# Antibody recognition of a Vibrio endonuclease

The target is an endonuclease from Vibrio, or possibly one domain of it. The site spans helices, a short strand and neighbouring loops, with a mix of charged, polar and hydrophobic side chains.

Target sequence: MKQPAIYILTNSSNSVLYIGVTGNLAQRVWLHKTGDIEGFTKKYNVHKLVYFEVIEDFKTAIDREKQLKKWNRSWKDELISEVNPNWNDLYDEIV

Starting antibody Fv: VH: QVQLVQSGAEVKKPGASVKVSCKAFGYRFIFFYMHWVRQAPGQGLEWVGWIDPYLGGTNYAQKFQGRVTMTRDTSISTAYMELSRLRSDDTAVYYCARAPGQFQPFRIWGQGTMVTVSS VL: DIQMTQSPSSVSASVGDRVTIACRASESIGKWLNWYQQRPGKAPQLLIYAASRLRSGVPSRFSGSGSGTDFTLTINSLQPEDFATYYCQQSSSYPPTFGGGTKLEIK

Predicted complex (target, then binder):
């Protein structure tokens, strides 16, 4: 089943946010957690899933990702805190 | 504290239009999609569509395409659903419901607006 | 569209009883199934999401299980406030669709 999603990862101190888009949320987040994806998230240990949205199609998901990347940090923090006030790792909710 | 408050009941004749409002309190209106779900008397729930209040984009269930228009006014944190060319089988309670996205659970619901279409 | 079938359509039970409600999807939806409770004259309220996750504030007597096509809502030790209609809803693919509902009546 193909299900586009956007997601937000953070590090243990919640100081750095990474926003991505994927067709398989559980698999993609697992790959971030195991360090199997090269780049920013591996370099800075950014693998705690604090927010996600499942979206109908990739074009809309990409547009949503671009929108969120343009938001100031405080707006992203508010969005995350609204649905995940303790900034818990949500990985267990998606597996 | 987080709350959606809908406009009052409407009685309409067939062929007319109705516009239901849904005012959001206690959160940043543009963060979350607004869905609309209706329920005919004694019947189950039926998804009508959604609006993204940040960008204004919409998506409607096929059966309502061409008859429904969803809009919003971000300055007063209010979403609207307008249904035109009303028929008697459009008689239902219309709910707004907030979700983070298109496929997320509907965590917050308005109280519902009864729309009665009678000849 | 994914068809959601609930059974039974109604059930009559006493306070303290255990009640089980079934929901079946016409194709696999993984675990992307939600349960709503609707009390008479009120809006639906989210009860369970992702098949088995209780929304914060929902009593532990409610539980959900299942994956793929077959799902169950269980209420242990039924209380008077549990008189309501229960709906399952898939959030796996467009459009979102609901089951026909199960009306729970207290004897």

All structures and effects on binding described here come from computation rather than experiment. Antibody residues are labelled heavy or light and numbered sequentially along each chain; unlabelled residues belong to the target. Each mutant is made from, and compared with, the incumbent, the best design so far.

## The CDR-H3 loop

Heavy Q102→R, in CDR-H3, is predicted to diminish binding. Neither the starting antibody nor this mutant can be placed reliably on the target, so contacts cannot explain the difference.

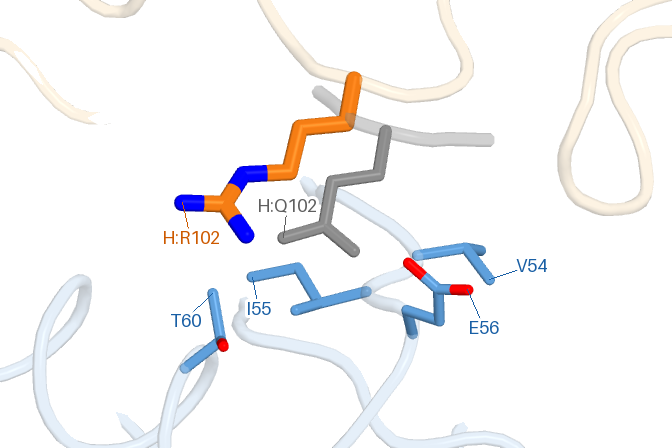
Heavy Q102→R near target V54, I55, E56 and T60, with the old side chain gray, the new one orange and target residues blue. In every panel, a dashed line is a polar contact in that particular model; only those that persist from model to model count as bonds in the text.

With heavy P105→R, further along the loop, the antibody is expected to be a much stronger binder and becomes the incumbent. A defined pose emerges, in which the arginine forms a salt bridge with target E93. Both this charge pairing and release from proline's backbone constraint may contribute.

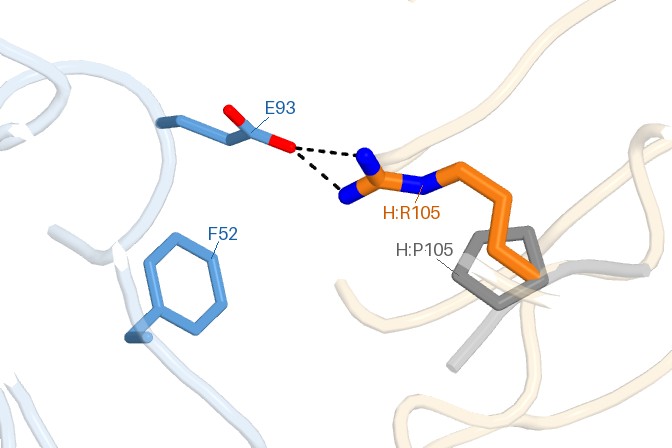
Heavy P105→R beside target F52 and E93.

## CDR-H1 and the helix bearing E78 and E82

The CDR-H1 swap heavy F31→K is predicted to diminish binding sharply. Phenylalanine rests against W71, W75, E78 and L79, while its backbone hydrogen-bonds to R64. Lysine retains the W71 contact and forms a salt bridge with E78, but gives up the rest. Even with further salt bridges elsewhere, charge apparently cannot replace a ring in this largely hydrophobic patch.

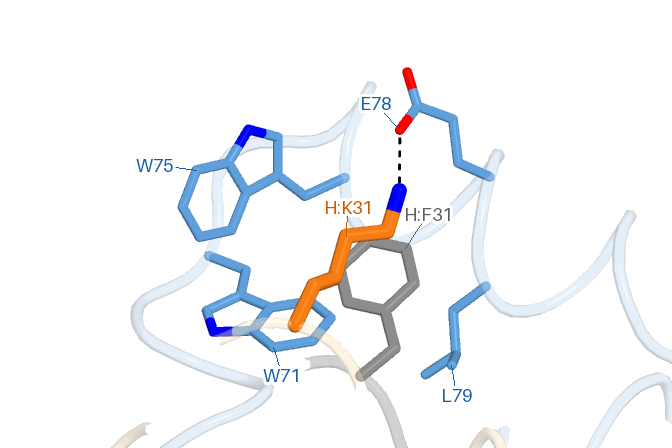
Heavy F31→K among target W71, W75, E78 and L79.

Heavy Y27→H, in the same loop, is expected to give a weaker binder. Histidine lies against E82, which tyrosine only grazes, but heavy R98 loses its packing and salt bridge with that glutamate. The new contact seems to cost a more valuable one.

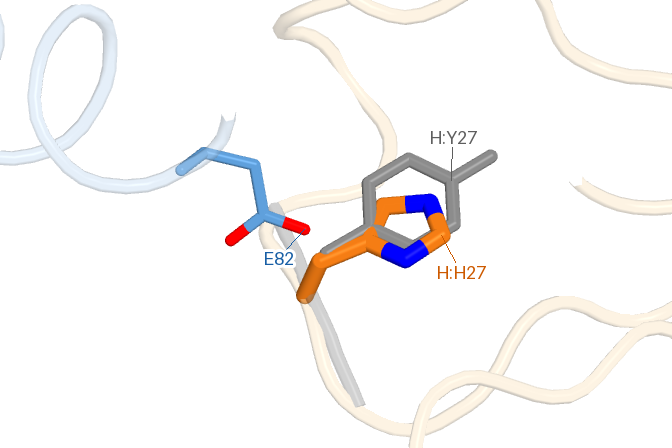
Heavy Y27→H beside target E82.

A mutant combining heavy Y27→R and Y33→K in CDR-H1, heavy G101→F in CDR-H3 and light A50→L in CDR-L2 is expected to be a weaker binder. All four original residues make only glancing contact. The arginine now pairs with E78, the phenylalanine meets V83 and the leucine meets E93, while the lysine brushes E53. Meanwhile heavy R28 leaves W75 and E78 for E82, where heavy R98 loses its packing. This reshuffle may outweigh the gains, though no single swap can be blamed.

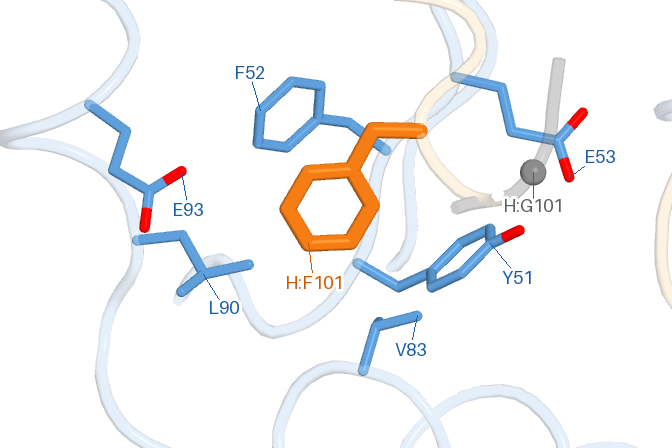
Heavy G101→F near target Y51, F52, E53 and V83.

## The target strand and its surroundings

Heavy G101→S is predicted to diminish binding. Glycine skims Y51 and E53, whereas serine presses against E53 and makes a backbone hydrogen bond with V54. These added contacts do not explain the loss. The loop may prefer glycine's conformational freedom, which would also fit the mutant carrying phenylalanine here.

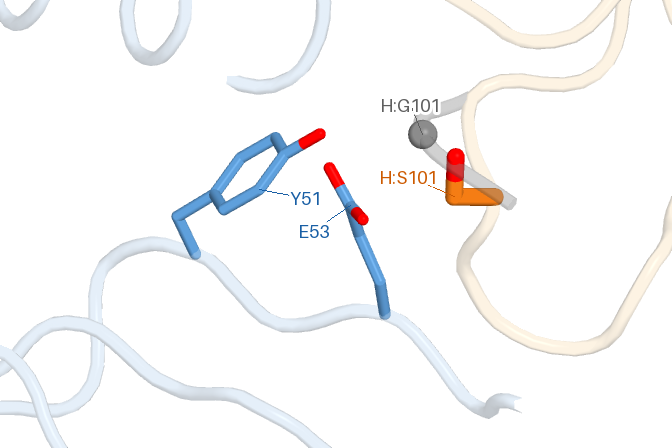
Heavy G101→S beside target Y51 and E53.

The CDR-H3 swap heavy F103→Y leaves predicted binding about the same, and the incumbent stays. Either ring lies against F52 and V54, so the hydroxyl appears tolerated but unneeded.

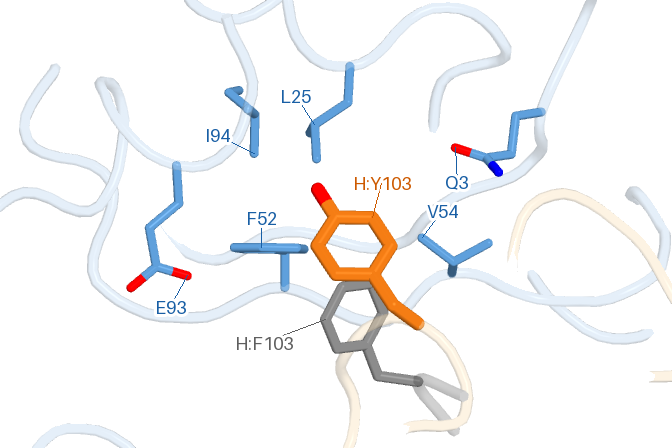
Heavy F103→Y near target F52, V54, E93 and I94.

Heavy P100→S, earlier in that loop, makes little difference to expected binding and is set aside. Serine contacts V83 as proline does, suggesting that this contact does not require the rigid ring.

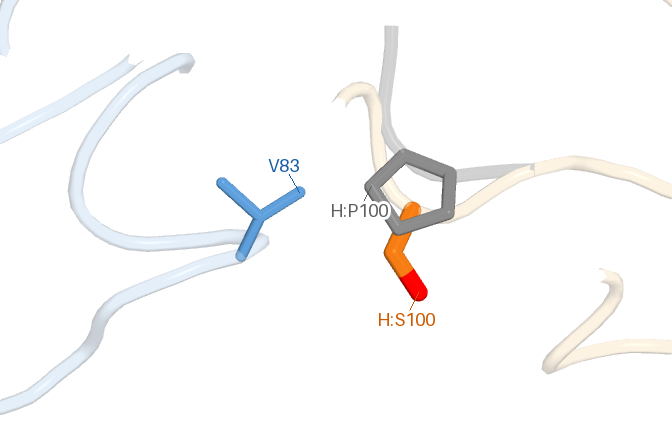
Heavy P100→S beside target V83.

With heavy Q102→I, predicted binding is essentially unchanged, and glutamine stays. The side chain trades I55 for F52, a reasonable partner for isoleucine, and the light chain picks up contacts with M1 and I94. The exchange appears to be an even one.

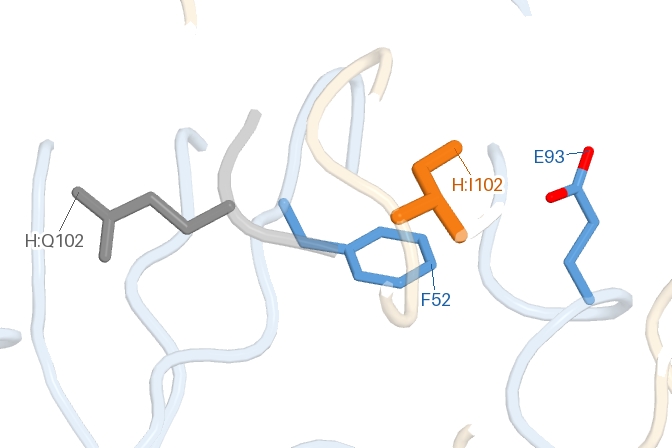
Heavy Q102→I near target F52 and E93, with the old binder superposed on the new pose.

Back in CDR-H1, heavy Y27→K is expected to yield a weaker binder. A marginal contact with E82 becomes a marginal one with E78, and heavy R28 abandons W75 and engages E82. Heavy R98 loses its packing on E82, as in every mutant replacing this tyrosine. Heavy Y27 may therefore serve mainly to position its neighbours.

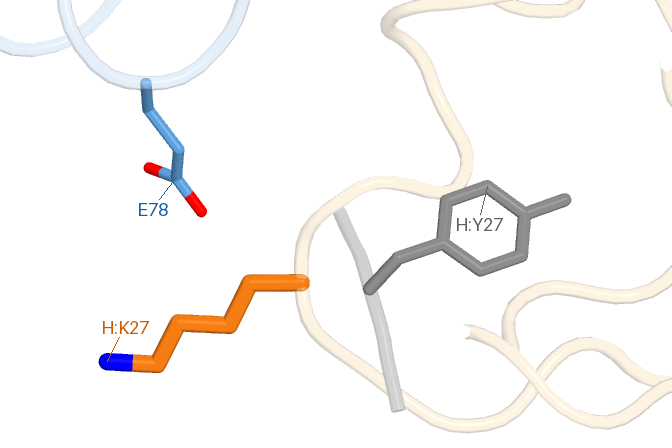
Heavy Y27→K near target E78, with the old binder superposed on the new pose.

Together, heavy Q102→Y, heavy F103→Y, light R55→Q in CDR-L2 and light Y94→L in CDR-L3 leave expected binding level with the incumbent, which stays. Heavy Y102 keeps I55 and adds packing and a hydrogen bond with T60, but heavy Y103 loses F52 and scarcely reaches V54. Light L94 keeps E56 while losing I55, and light position 55 has no persistent contact either way. The salt bridge from heavy R105 to E93 also disappears. Gains and losses plausibly cancel.

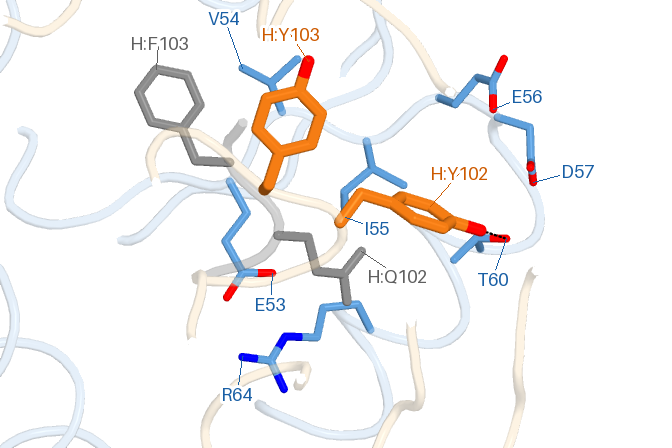
Heavy Q102→Y and F103→Y near target V54, I55, E56 and T60.

## CDR-H2 and the helix bearing Q67

Heavy D52→N, in CDR-H2, is predicted to boost binding, and this mutant becomes the incumbent. Both side chains only brush Q67, so the contacts offer no clear explanation. Removing a negative charge may ease burial of the loop, or its approach to a site rich in acidic residues.

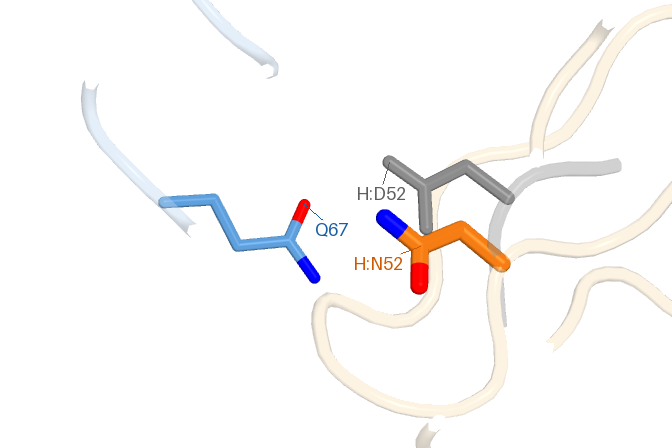
Heavy D52→N beside target Q67.

The nearby swap heavy Y54→F is expected to produce a weaker binder. Both rings rest on Q67, and no lost contact accounts for the result. The tyrosine hydroxyl may simply suit these partly polar surroundings better.

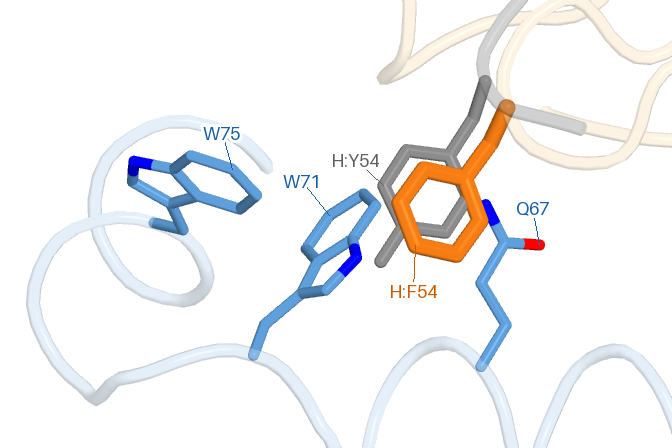
Heavy Y54→F near target Q67, W71 and W75.

## CDR-H2 and CDR-H3 across the site

Combining heavy L55→F and G57→Y in CDR-H2 with heavy P100→S and Q102→R in CDR-H3 is predicted to boost binding, and all four swaps enter the incumbent. Where leucine only grazes Q67, heavy F55 spreads over K66, Q67 and K70, whose long side chains offer surface to a ring. Heavy Y57 reaches D63 from a position previously out of contact. Heavy S100 gives up proline's faint contacts with Y51 and E53.

Heavy R102 exchanges glutamine's contact with T60 for packing against F52, V83 and L90. It makes backbone-to-backbone hydrogen bonds with F52 and V54, hydrogen-bonds to the V83 backbone and forms a salt bridge with E93, which heavy R105 relinquishes. The credit cannot be assigned to one swap. Indeed, this same arginine is predicted to diminish binding in the starting antibody, so its value may depend on its neighbours.

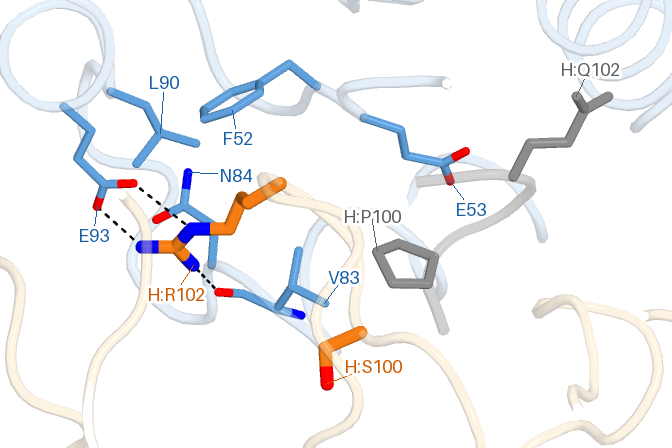
Heavy Q102→R and P100→S near target F52, V83, L90 and E93, with the old binder superposed on the new pose.

Heavy F103→W has no appreciable effect on predicted binding and is not kept. The larger ring retains F52 and V54 and extends to E93 and I94, while light Y94 loses D57. As with tyrosine, enlarging the aromatic side chain seems to offer no net advantage.

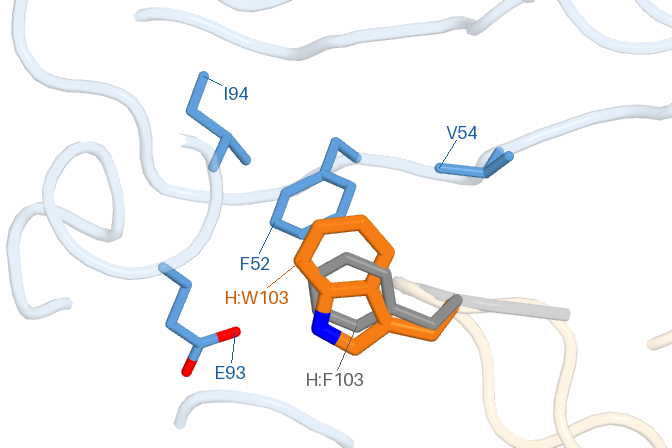
Heavy F103→W among target F52, V54, E93 and I94.

Heavy N52→D, restoring the original aspartate, is expected to make a far weaker binder. In the incumbent, asparagine now hydrogen-bonds to Q67; aspartate has no lasting target contact. The pose shifts, heavy I30 loses its backbone bond to Q67, and heavy Y33 and W50 leave T60. New contacts with D63 and E82 apparently do not compensate. Both directions of this swap favor the neutral amide, perhaps because it can donate a hydrogen bond and buries no charge.

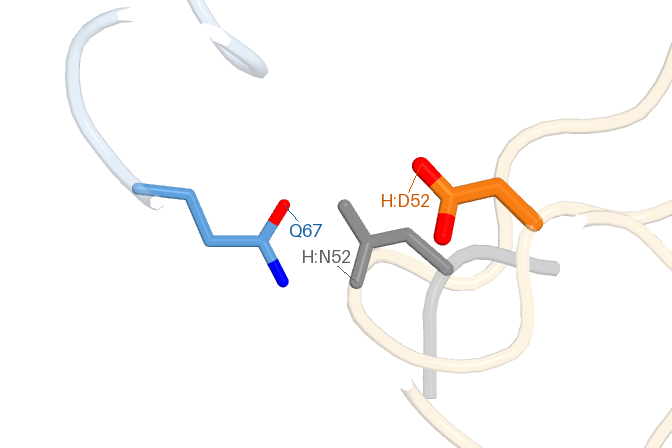
Heavy N52→D beside target Q67.

At the base of CDR-H3, heavy R98→K is predicted to diminish binding. Both residues form a salt bridge with E82, so charge alone does not explain the preference. Arginine's longer reach and broad guanidinium group may give a better pairing geometry.

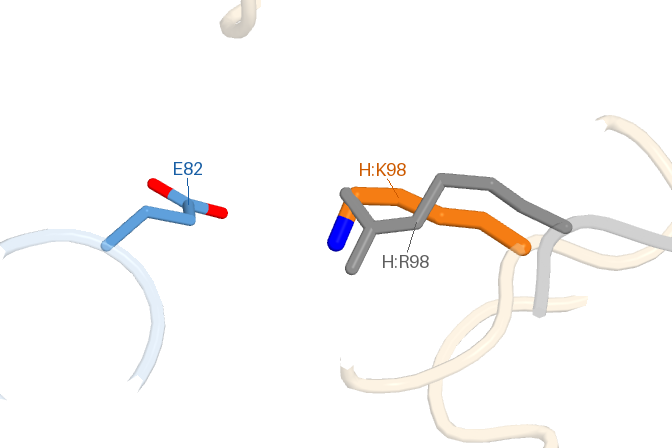
Heavy R98→K beside target E82.

## The whole interface

The best design carries heavy D52→N, L55→F, G57→Y, P100→S, Q102→R and P105→R, with the light chain unchanged. It has a confidently modelled interface and is expected to be a much stronger binder than the starting antibody.

Final sequence: VH: QVQLVQSGAEVKKPGASVKVSCKAFGYRFIFFYMHWVRQAPGQGLEWVGWINPYFGYTNYAQKFQGRVTMTRDTSISTAYMELSRLRSDDTAVYYCARASGRFQRFRIWGQGTMVTVSS VL: DIQMTQSPSSVSASVGDRVTIACRASESIGKWLNWYQQRPGKAPQLLIYAASRLRSGVPSRFSGSGSGTDFTLTINSLQPEDFATYYCQQSSSYPPTFGGGTKLEIK

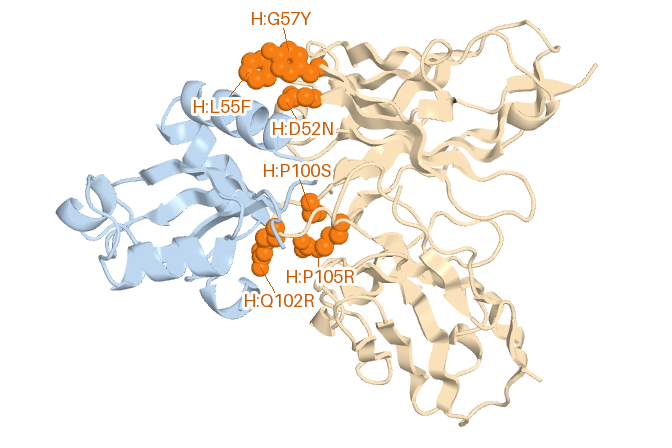
The final complex, with the target pale blue, the binder pale orange and side chains that differ from the start shown as orange spheres.

Along the target's helices, the predictions favor a hydrophobic ring at heavy 31 against W71, W75 and L79, a neutral amide at heavy 52 facing Q67, and arginine at heavy 98 paired with E82. Tyrosine is preferred at heavy 27 and 54. Aromatics at heavy 55 and 57 extend the contact surface, although their support comes only from a combined mutant.

Along the strand, the predictions favor glycine at heavy 101 and an aromatic at heavy 103 over F52 and V54, with phenylalanine sufficient. They also favor a CDR-H3 arginine near E93: heavy R105 supplies that salt bridge at first, and heavy R102 does so in the final design. Light W32 and Y94 complete the modelled interface around Q3, V54 and E56.

The predictions argue against lysine at heavy 31 or 98, aspartate at heavy 52, and replacements of heavy Y27 that add contacts or charge while disturbing neighbouring residues.